Designing a minibinder against a GNAT family acetyltransferase

This site on a GNAT family N-acetyltransferase from Metallibacterium sp. poses a mixed chemical problem: a binder must cover aromatic and aliphatic side chains while accommodating nearby charges of both signs and exposed loop backbone.

Target sequence: MRTARLNLMPTTLAHLDAGLASPAALGRLLRVTVPASWPPGAYDRAAVEFFRKQLLAHPDAIGWFGWYAIRRSTPSEPAVLIGAAGYLGPPDPLGCVEVGYSIVPEFRAAGFATELLHALAARALRTPGVVRVIARTTPGNPASIKVLERCGFKPAEADSEAGMLTYELPGACAIGAQPADR

Starting minibinder: GEWIKGLNDGEIKALVASAKNAKQALKMANEFVKELKDNKRKLLVFFKALVERINELLGQTDDTKEQIALFRLRRDAIEHIEVLEAELAAEAQ

The predicted pose of the binder on its target:
Amino acid sequence: MRTARLNLMPTTLAHLDAGLASPAALGRLLRVTVPASWPPGAYDRAAVEFFRKQLLAHPDAIGWFGWYAIRRSTPSEPAVLIGAAGYLGPPDPLGCVEVGYSIVPEFRAAGFATELLHALAARALRTPGVVRVIARTTPGNPASIKVLERCGFKPAEADSEAGMLTYELPGACAIGAQPADR
Amino acid sequence: GEWIKGLNDGEIKALVASAKNAKQALKMANEFVKELKDNKRKLLVFFKALVERINELLGQTDDTKEQIALFRLRRDAIEHIEVLEAELAAEAQ
């Protein structure tokens, strides 16, 4: 999956095993430069083990958990692994998918979070049965709320978990998927 | 409550270690942020302990819904840690 600046690659068991071995092994498998700041804090060993556990239990769910975000090479710079993002599982019975992201510090505040989250949301909404893309955060995390708002997410009414705030990317595609667009 | 403001580091760690699931851990996180909003150092102690406890709980359950709830809260806690560490480092300069 490609965006303006990114290649997005679904995480497989081979990638997870390489990453557990070393950042260099992951970089060789992905054929990218891995920055010294890798992994981003939310995508440490415990996160990799969580995704590995999910894929072992649900091998048909490849593409519904982790994704690598790779900034493509330019004439002056090699391809670089800038983050990990993805979903917190396959669509639920109501057609809802939750997204998250983690970007290494030197690539933050450059619009990559928006680019990444919009691509993941578009992919999810193209999947039959998916009608909503959400992100969740706590009320005491204003930095996370600010990023979600910059990405175009809006508070979702009547859909909050106890103690969590739910944000929704407006589902214009689901509403705009009127009979004429099929 | 305000009693959270009086906790020392060891008491914070012990309290966090008692969380049994994502629901309890989330309730604690919201209360600690509310009561310790003006004490970044203690909040950092809390969130580091919380991530450690969540990692333990992730190893103790096979329930997918619980694992996803734990992982979501873990990600949120790590974001808090990153912000707090950056803010504390800037204040030390």
């Amino acid at each position: 999956m490609r965006t303006a600046r990114l290649n997005l690659m679904p995480t497989t068991l081979a990638h997870l095993d390489a990453g557990l071995a070393s950042p260099a092994a992951l970089g060789r498998l992905l054929r990218v430069t891995v920055p010294a700041s890798w992994p981003p804090g939310a995508y440490d060993r415990a996160a990799v083990e969580f995704f590995r556990k999910q894929l072992l239990a649900h091998p048909d769910a490849i593409g519904w958990f982790g994704w690598y975000a790779i900034r493509r090479s330019t004439p002056s710079e090699p391809a670089v692994l800038i983050g990990a993002a993805g979903y917190l599982g396959p669509p639920d019975p109501l057609g809802c998918v939750e997204v998250g992201y983690s970007i290494v510090p030197e690539f933050r505040a450059a619009g990559f979070a928006t680019e990444l989250l919009h691509a993941l949301a578009a992919r999810a909404l193209r999947t039959p049965g998916v009608v909503r893309v959400i992100a969740r955060t706590t009320p005491g995390n204003p930095a996370s709320i600010k990023v979600l708002e910059r990405c175009g997410f809006k508070p979702a009414e009547a859909d909050s978990e106890a103690g969590m705030l739910t944000y929704e990317l407006p589902g214009a595609c689901a509403i705009g998927a009127q009979p004429a667009d099929r | 409550g305000e009693w959270i403001k009086g906790l020392n580091d060891g008491e914070i760690k012990a309290l966090v270690a008692s969380a049994k699931n994502a629901k309890q851990a989330l309730k604690m996180a919201n209360e600690f942020v509310k009561e310790l909003k003006d004490n970044k150092r203690k909040l950092l102690v809390f969130f580091k302990a919380l991530v450690e406890r969540i990692n333990e709980l992730l190893g103790q359950t096979d329930d997918t819904k619980e694992q996803i709830a734990l992982f979501r809260l873990r990600r949120d806690a790590i974001e808090h840690i990153e912000v707090l560490e950056a803010e504390l480092a800037a204040e030390a300069q």

All structures and outcomes here are computed predictions, and none is confirmed by experiment. Each trial mutates the working design, the best binder so far.

Trial 1. Leucine 26 to proline comes with arginine 72 to phenylalanine. The leucine rests on target Gly163 and Met164; the arginine forms a salt bridge with target Glu98. The variant scores far below the starting design and cannot be placed reliably. A proline-distorted helix, a lost charge pair or both could be responsible.

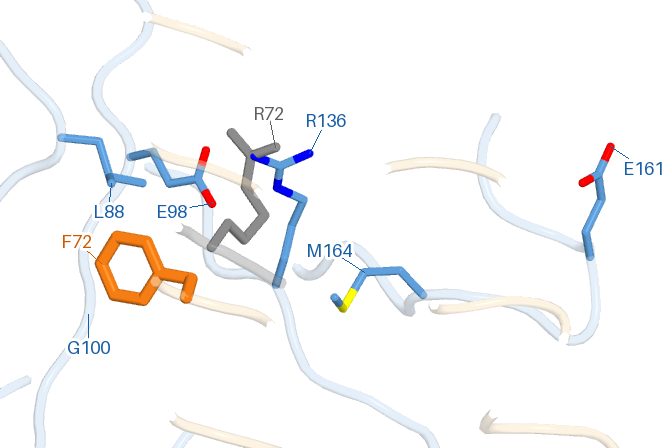
Arginine 72 to phenylalanine near target Glu98 and Arg136, with the old side chain gray, the new one orange and target residues blue. Throughout, dashed lines are the polar contacts of just the one model drawn; only those that persist from model to model count as bonds in the text.

Trial 2. Asparagine 30 to threonine accompanies isoleucine 78 to lysine. The asparagine hydrogen-bonds to the backbone of target Gly163; the isoleucine covers target Gly41 and Ala42. This is a far poorer predicted binder, with no dependable pose. Burying lysine's charge may be costly, but neither mutation is tested alone.

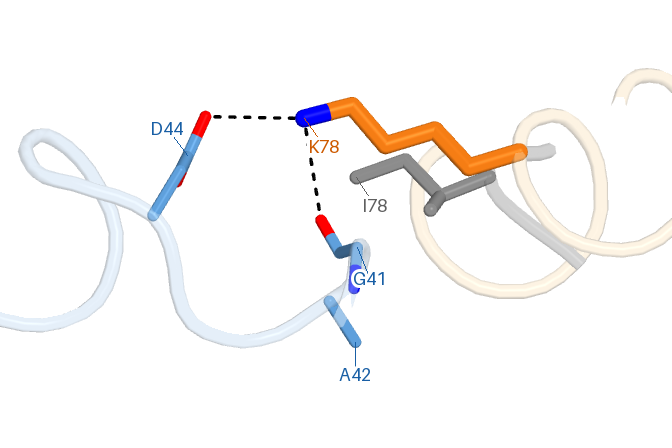
Isoleucine 78 to lysine near target Gly41, Ala42 and Asp44.

Trial 3. Phenylalanine 71 to leucine joins glutamate 82 to tryptophan. The phenylalanine sits among target Ala47, Phe50, Phe51 and Leu88; the glutamate pairs with target Arg108. The result scores far below the working design, and its placement is uncertain. Reduced hydrophobic contact and a lost salt bridge may both contribute.

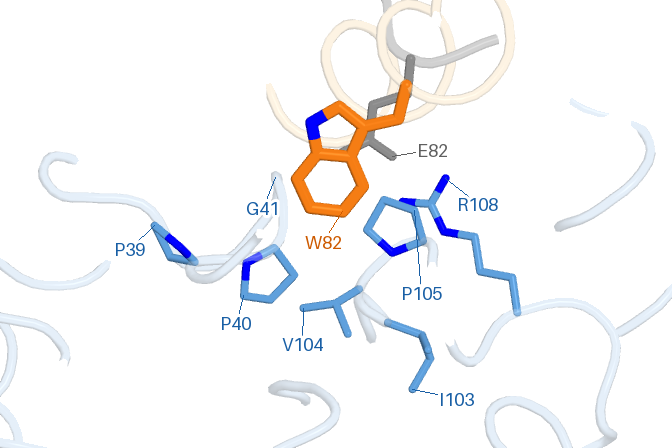
Glutamate 82 to tryptophan near target Pro105 and Arg108.

Trial 4. The mutations are lysine 23 to glutamate and glutamine 67 to serine. The lysine has no lasting target contact; the glutamine touches target Lys53 and hydrogen-bonds to Gln54. The variant scores above the working design and replaces it. Binder Glu23 remains unengaged, while Ser67 grazes target Phe50 and Gln54. A smaller residue may let the helix settle, though the contacts do not explain the gain.

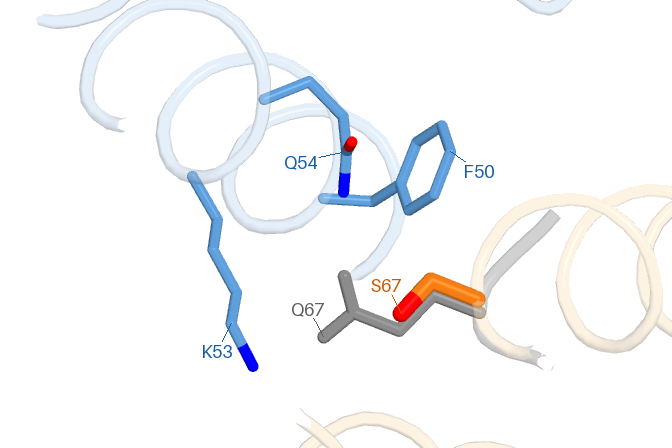
Glutamine 67 to serine near target Phe50, Lys53 and Gln54.

Trial 5. Lysine 27 to asparagine, off the interface, accompanies serine 67 to asparagine, beside target Phe50 and Gln54. The pair gives a poorer predicted binder. Binder Asn67 only brushes those residues and Lys53, and binder Arg72 leaves target Leu88. Extra bulk at 67 may nudge the helix.

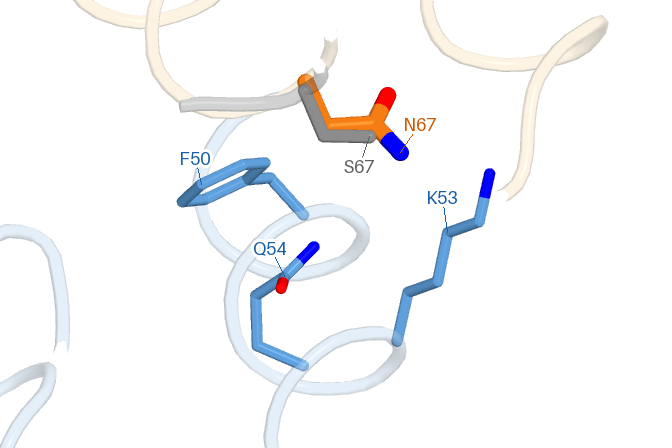
Serine 67 to asparagine near target Phe50, Lys53 and Gln54.

Trial 6. Lysine 27 to isoleucine comes with isoleucine 68 to methionine. Of the old residues, only Ile68 steadily touches the target, at Leu88. The variant scores below the working design. Binder Met68 additionally reaches target Phe50, Gln54 and Phe65, but binder Thr64 loses its hydrogen bond to target His58. The longer side chain may gain contacts at its neighbor's expense.

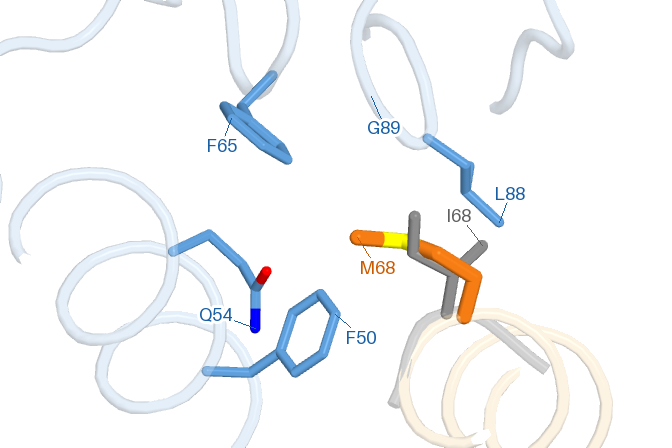
Isoleucine 68 to methionine near target Phe50, Phe65 and Leu88.

Trial 7. Phenylalanine 71 to leucine is paired with leucine 73 to methionine. The ring occupies the hydrophobic patch around target Phe50; the old leucine skims target Thr138. This is a poorer predicted binder. Binder Leu71 keeps target Ala47 and Phe50 but misses Phe51 and Leu88, while binder Met73 adds little. Hydrogen bonds to target Lys53 and His58 also disappear. Leucine probably spans the patch less well.

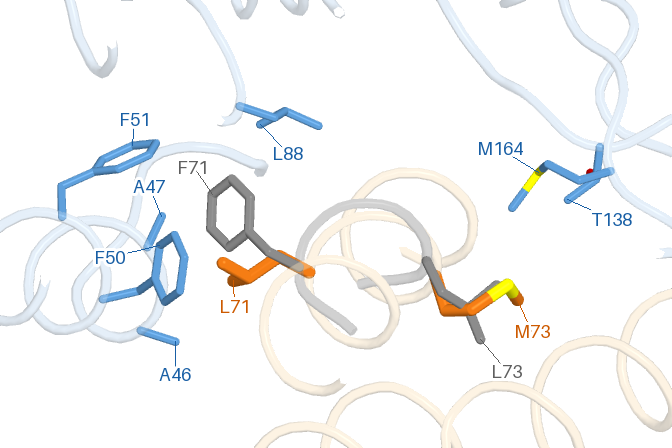
Phenylalanine 71 to leucine and leucine 73 to methionine, with target Phe50, Leu88 and Thr138.

Trial 8. Leucine 26 to methionine and asparagine 30 to leucine alter the binder's third helix. Leu26 lies against target Met164; Asn30 now only skims target Thr138, Pro139 and Gly163. The result is a better predicted binder and becomes the working design. The pose shifts, setting binder Leu30 against target Glu161 and Ala162, which binder Met26 brushes. Binder Arg75 gains a salt bridge to target Glu98, and binder Asp76 trades hydrogen bonds to target Thr137 and Thr138 for a salt bridge to Arg136. The benefit may come from this overall reseating.

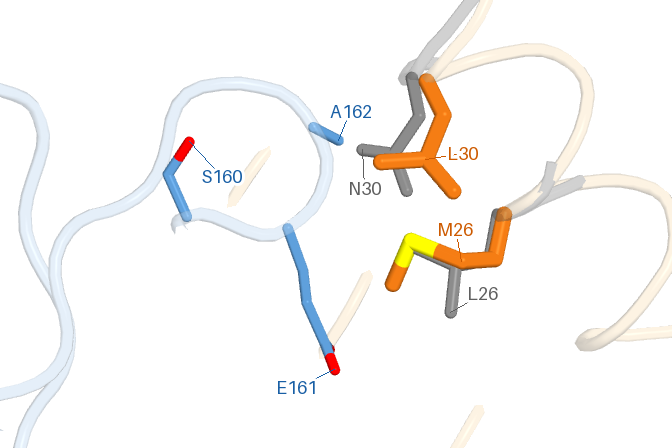
Asparagine 30 to leucine and leucine 26 to methionine near target Glu161 and Ala162, with the old binder laid onto the new pose.

Trial 9. Lysine 13 to arginine, off the interface, accompanies methionine 26 to valine, at the edge of target Glu161 and Ala162. The variant scores level with the working design, which stays. Neither new residue holds a target contact, and binder Ala29 replaces Leu30 and Val33 against target Ala162. Methionine's light touch seems dispensable.

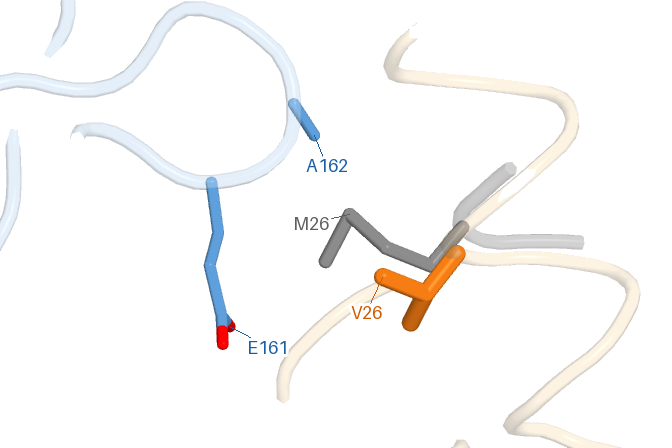
Methionine 26 to valine near target Glu161 and Ala162.

Trial 10. Alanine 17 to glycine, also off the interface, joins methionine 26 to valine, beside the same target loop. Predicted binding is essentially unchanged, and neither mutation is kept. This time binder Val26 rests on target Glu161, suggesting that this contact matters little either way.

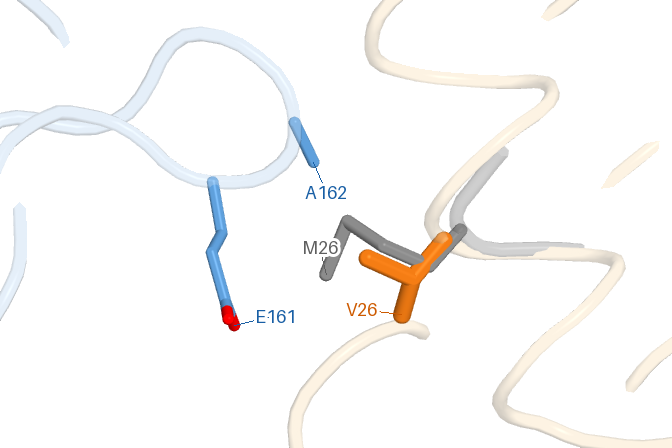
Methionine 26 to valine beside target Glu161 and Ala162.

Trial 11. Isoleucine 68 to glutamate and isoleucine 78 to valine change residues touching target Leu88 and Ala42, respectively. The pair scores below the working design. Both contacts survive, but binder Asp62 loses its salt bridge to target Lys53. A carboxylate against leucine is a plausible liability, since it sheds water without gaining a polar partner.

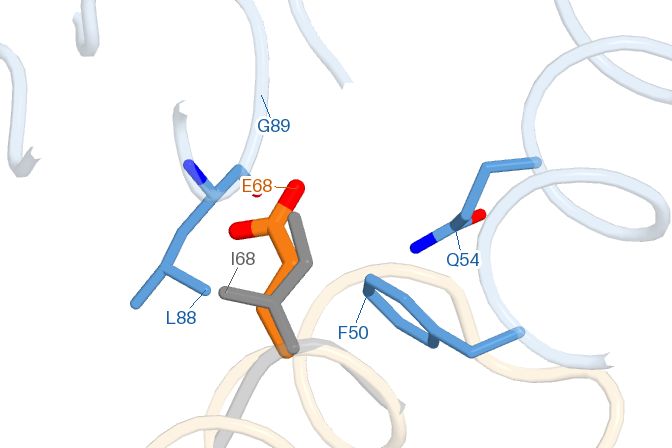
Isoleucine 68 to glutamate near target Phe50 and Leu88.

Trial 12. Phenylalanine 71 to methionine, in the hydrophobic patch, comes with arginine 72 to glutamate. The arginine lies against target Leu88, Glu98 and Arg136. This is a far poorer predicted binder, without a trustworthy pose. Repulsion between binder Glu72 and target Glu98 is a likely cause, although this trial cannot separate the mutations.

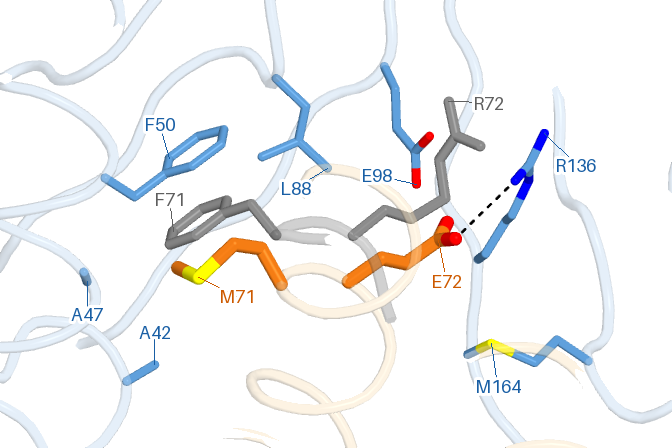
Arginine 72 to glutamate and phenylalanine 71 to methionine, with target Phe50, Glu98 and Arg136.

Trial 13. Arginine 74 to methionine accompanies arginine 75 to isoleucine. The first pairs with target Asp44 and hydrogen-bonds to the Ala42 backbone; the second pairs with target Glu98. The variant scores far below the working design. Binder Met74 now touches target Ala46, and binder Ile75 meets target Ala42 and Leu88. Nonpolar contact apparently cannot replace the charge pairs.

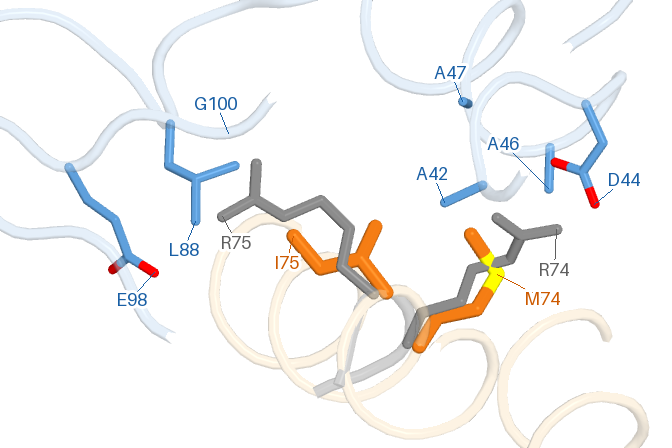
Arginine 75 to isoleucine and arginine 74 to methionine, with target Asp44 and Glu98.

Trial 14. Methionine 26 to tyrosine, beside target Glu161, joins aspartate 76 to asparagine. The aspartate pairs with target Arg136 and touches Met164. The result scores about even and is not kept. Binder Tyr26 rests on target Glu161, and binder Asn76 retains only target Met164. The bridge from binder Arg75 to target Glu98 also goes, so both salt bridges seem expendable here, unless tyrosine compensates.

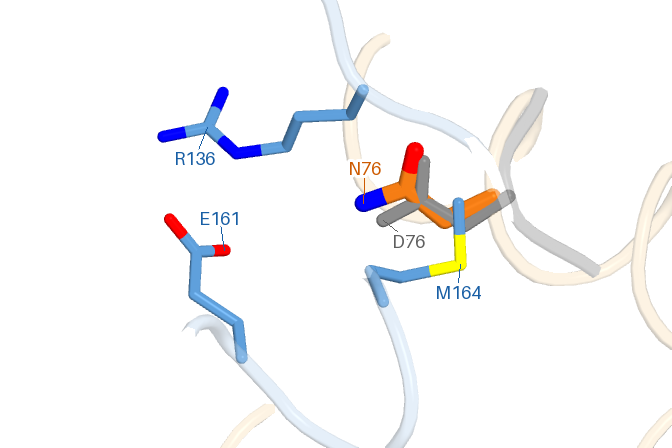
Aspartate 76 to asparagine near target Arg136 and Met164.

Trial 15. Threonine 61 to tyrosine comes with isoleucine 78 to valine. The threonine's backbone, in a loop, hydrogen-bonds to target Lys53; the isoleucine covers target Ala42. Predicted binding is comparable, so the working design stays. Binder Tyr61 grazes target Lys53, and binder Val78 still covers target Ala42. This tolerance of valine points to Glu68 as the likelier problem in trial 11.

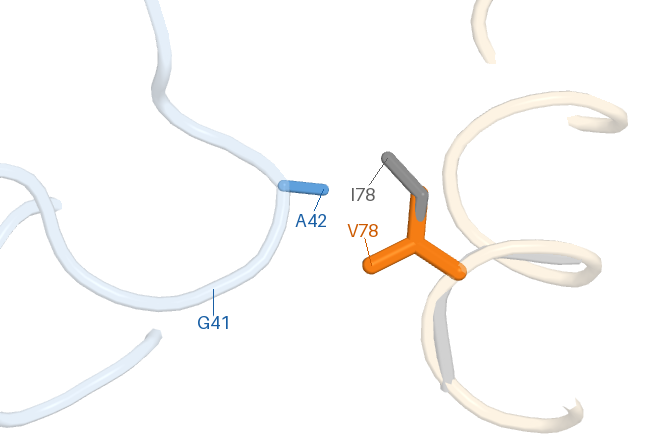
Isoleucine 78 to valine near target Gly41 and Ala42.

Trial 16. Isoleucine 68 to asparagine, against target Leu88, accompanies arginine 74 to asparagine, facing target Ala42 and Asp44. The variant is a far poorer predicted binder. Binder Asn68 touches target Phe50 instead, and binder Asn74 offers only a hydrogen bond to target Asp44. Lost hydrophobic contact and lost charge may both count.

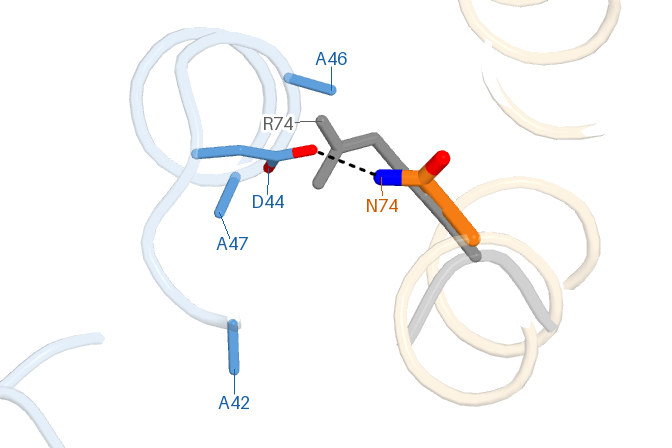
Arginine 74 to asparagine near target Ala42 and Asp44.

Trial 17. Valine 33 to alanine, against target Ala162, joins phenylalanine 71 to methionine, in the hydrophobic patch. The pair scores on a par with the working design and is not adopted. Binder Ala33 keeps its contact, and binder Met71 reaches target Phe50 and Leu88. Flexible methionine may span the patch where branched leucine does not, which also implicates Glu72 in trial 12.

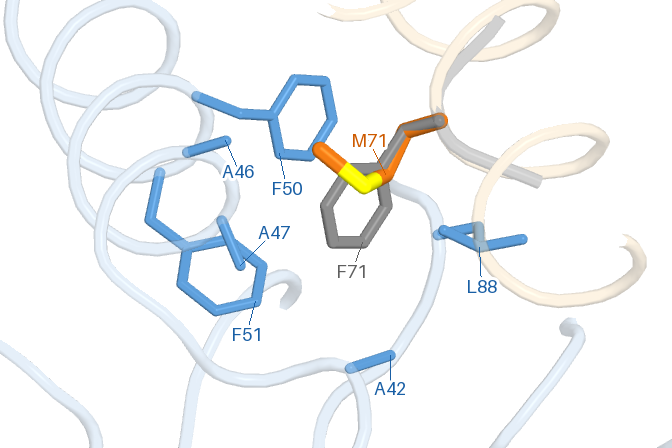
Phenylalanine 71 to methionine near target Phe50, Phe51 and Leu88.

Trial 18. Valine 33 to methionine, against target Ala162, comes with arginine 72 to methionine, at the salt bridge to target Glu98. The result scores far below the working design. Binder Met33 merely grazes target Thr138. Binder Met72 keeps arginine's neighbors, but neither it nor binder Arg75 pairs with target Glu98. Charge probably matters beyond shape here, although bulk at 33 may contribute.

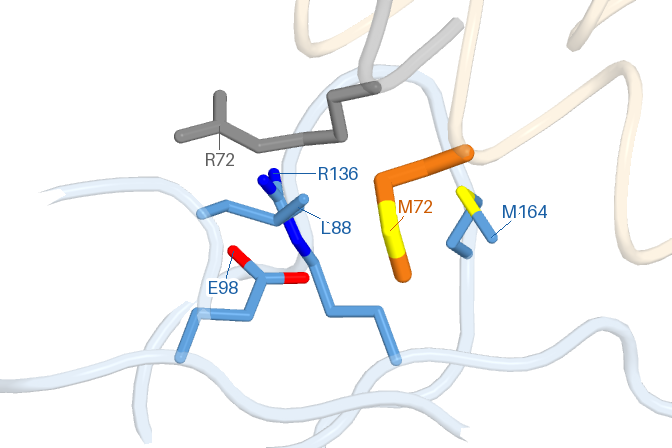
Arginine 72 to methionine near target Leu88, Glu98 and Arg136.

The best design comes from trial 8 and is a far better predicted binder than the start. It carries lysine 23 to glutamate, leucine 26 to methionine, asparagine 30 to leucine and glutamine 67 to serine.

Final sequence: GEWIKGLNDGEIKALVASAKNAEQAMKMALEFVKELKDNKRKLLVFFKALVERINELLGQTDDTKESIALFRLRRDAIEHIEVLEAELAAEAQ

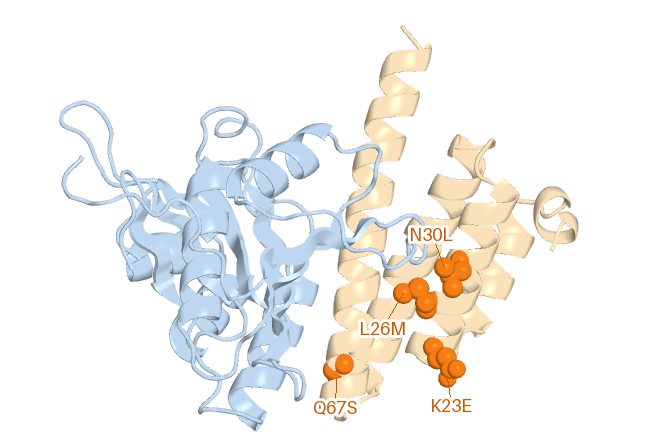
The final complex, with the target pale blue, the binder pale orange and side chains that differ from the start as orange spheres.

The predictions favor an interface carried by the binder's fifth helix, though paired mutations leave individual credit uncertain. Phenylalanine at 71, with methionine tolerated, spans target Phe50 and Leu88. Isoleucine at 68 also covers target Leu88, and isoleucine or valine at 78 covers target Ala42. Arginines at 72 and 75 face target Glu98, and another at 74 pairs with target Asp44.

Around this core, the predictions favor a small residue at binder position 67 and leucine at 30, while 26 accepts several side chains. They disfavor removing the arginines, putting polar or charged residues at 68 or lysine at 78, and placing proline in the third helix. Even nonpolar swaps need to fit: variants with leucine at 71 or methionine at 68 are poorer predicted binders.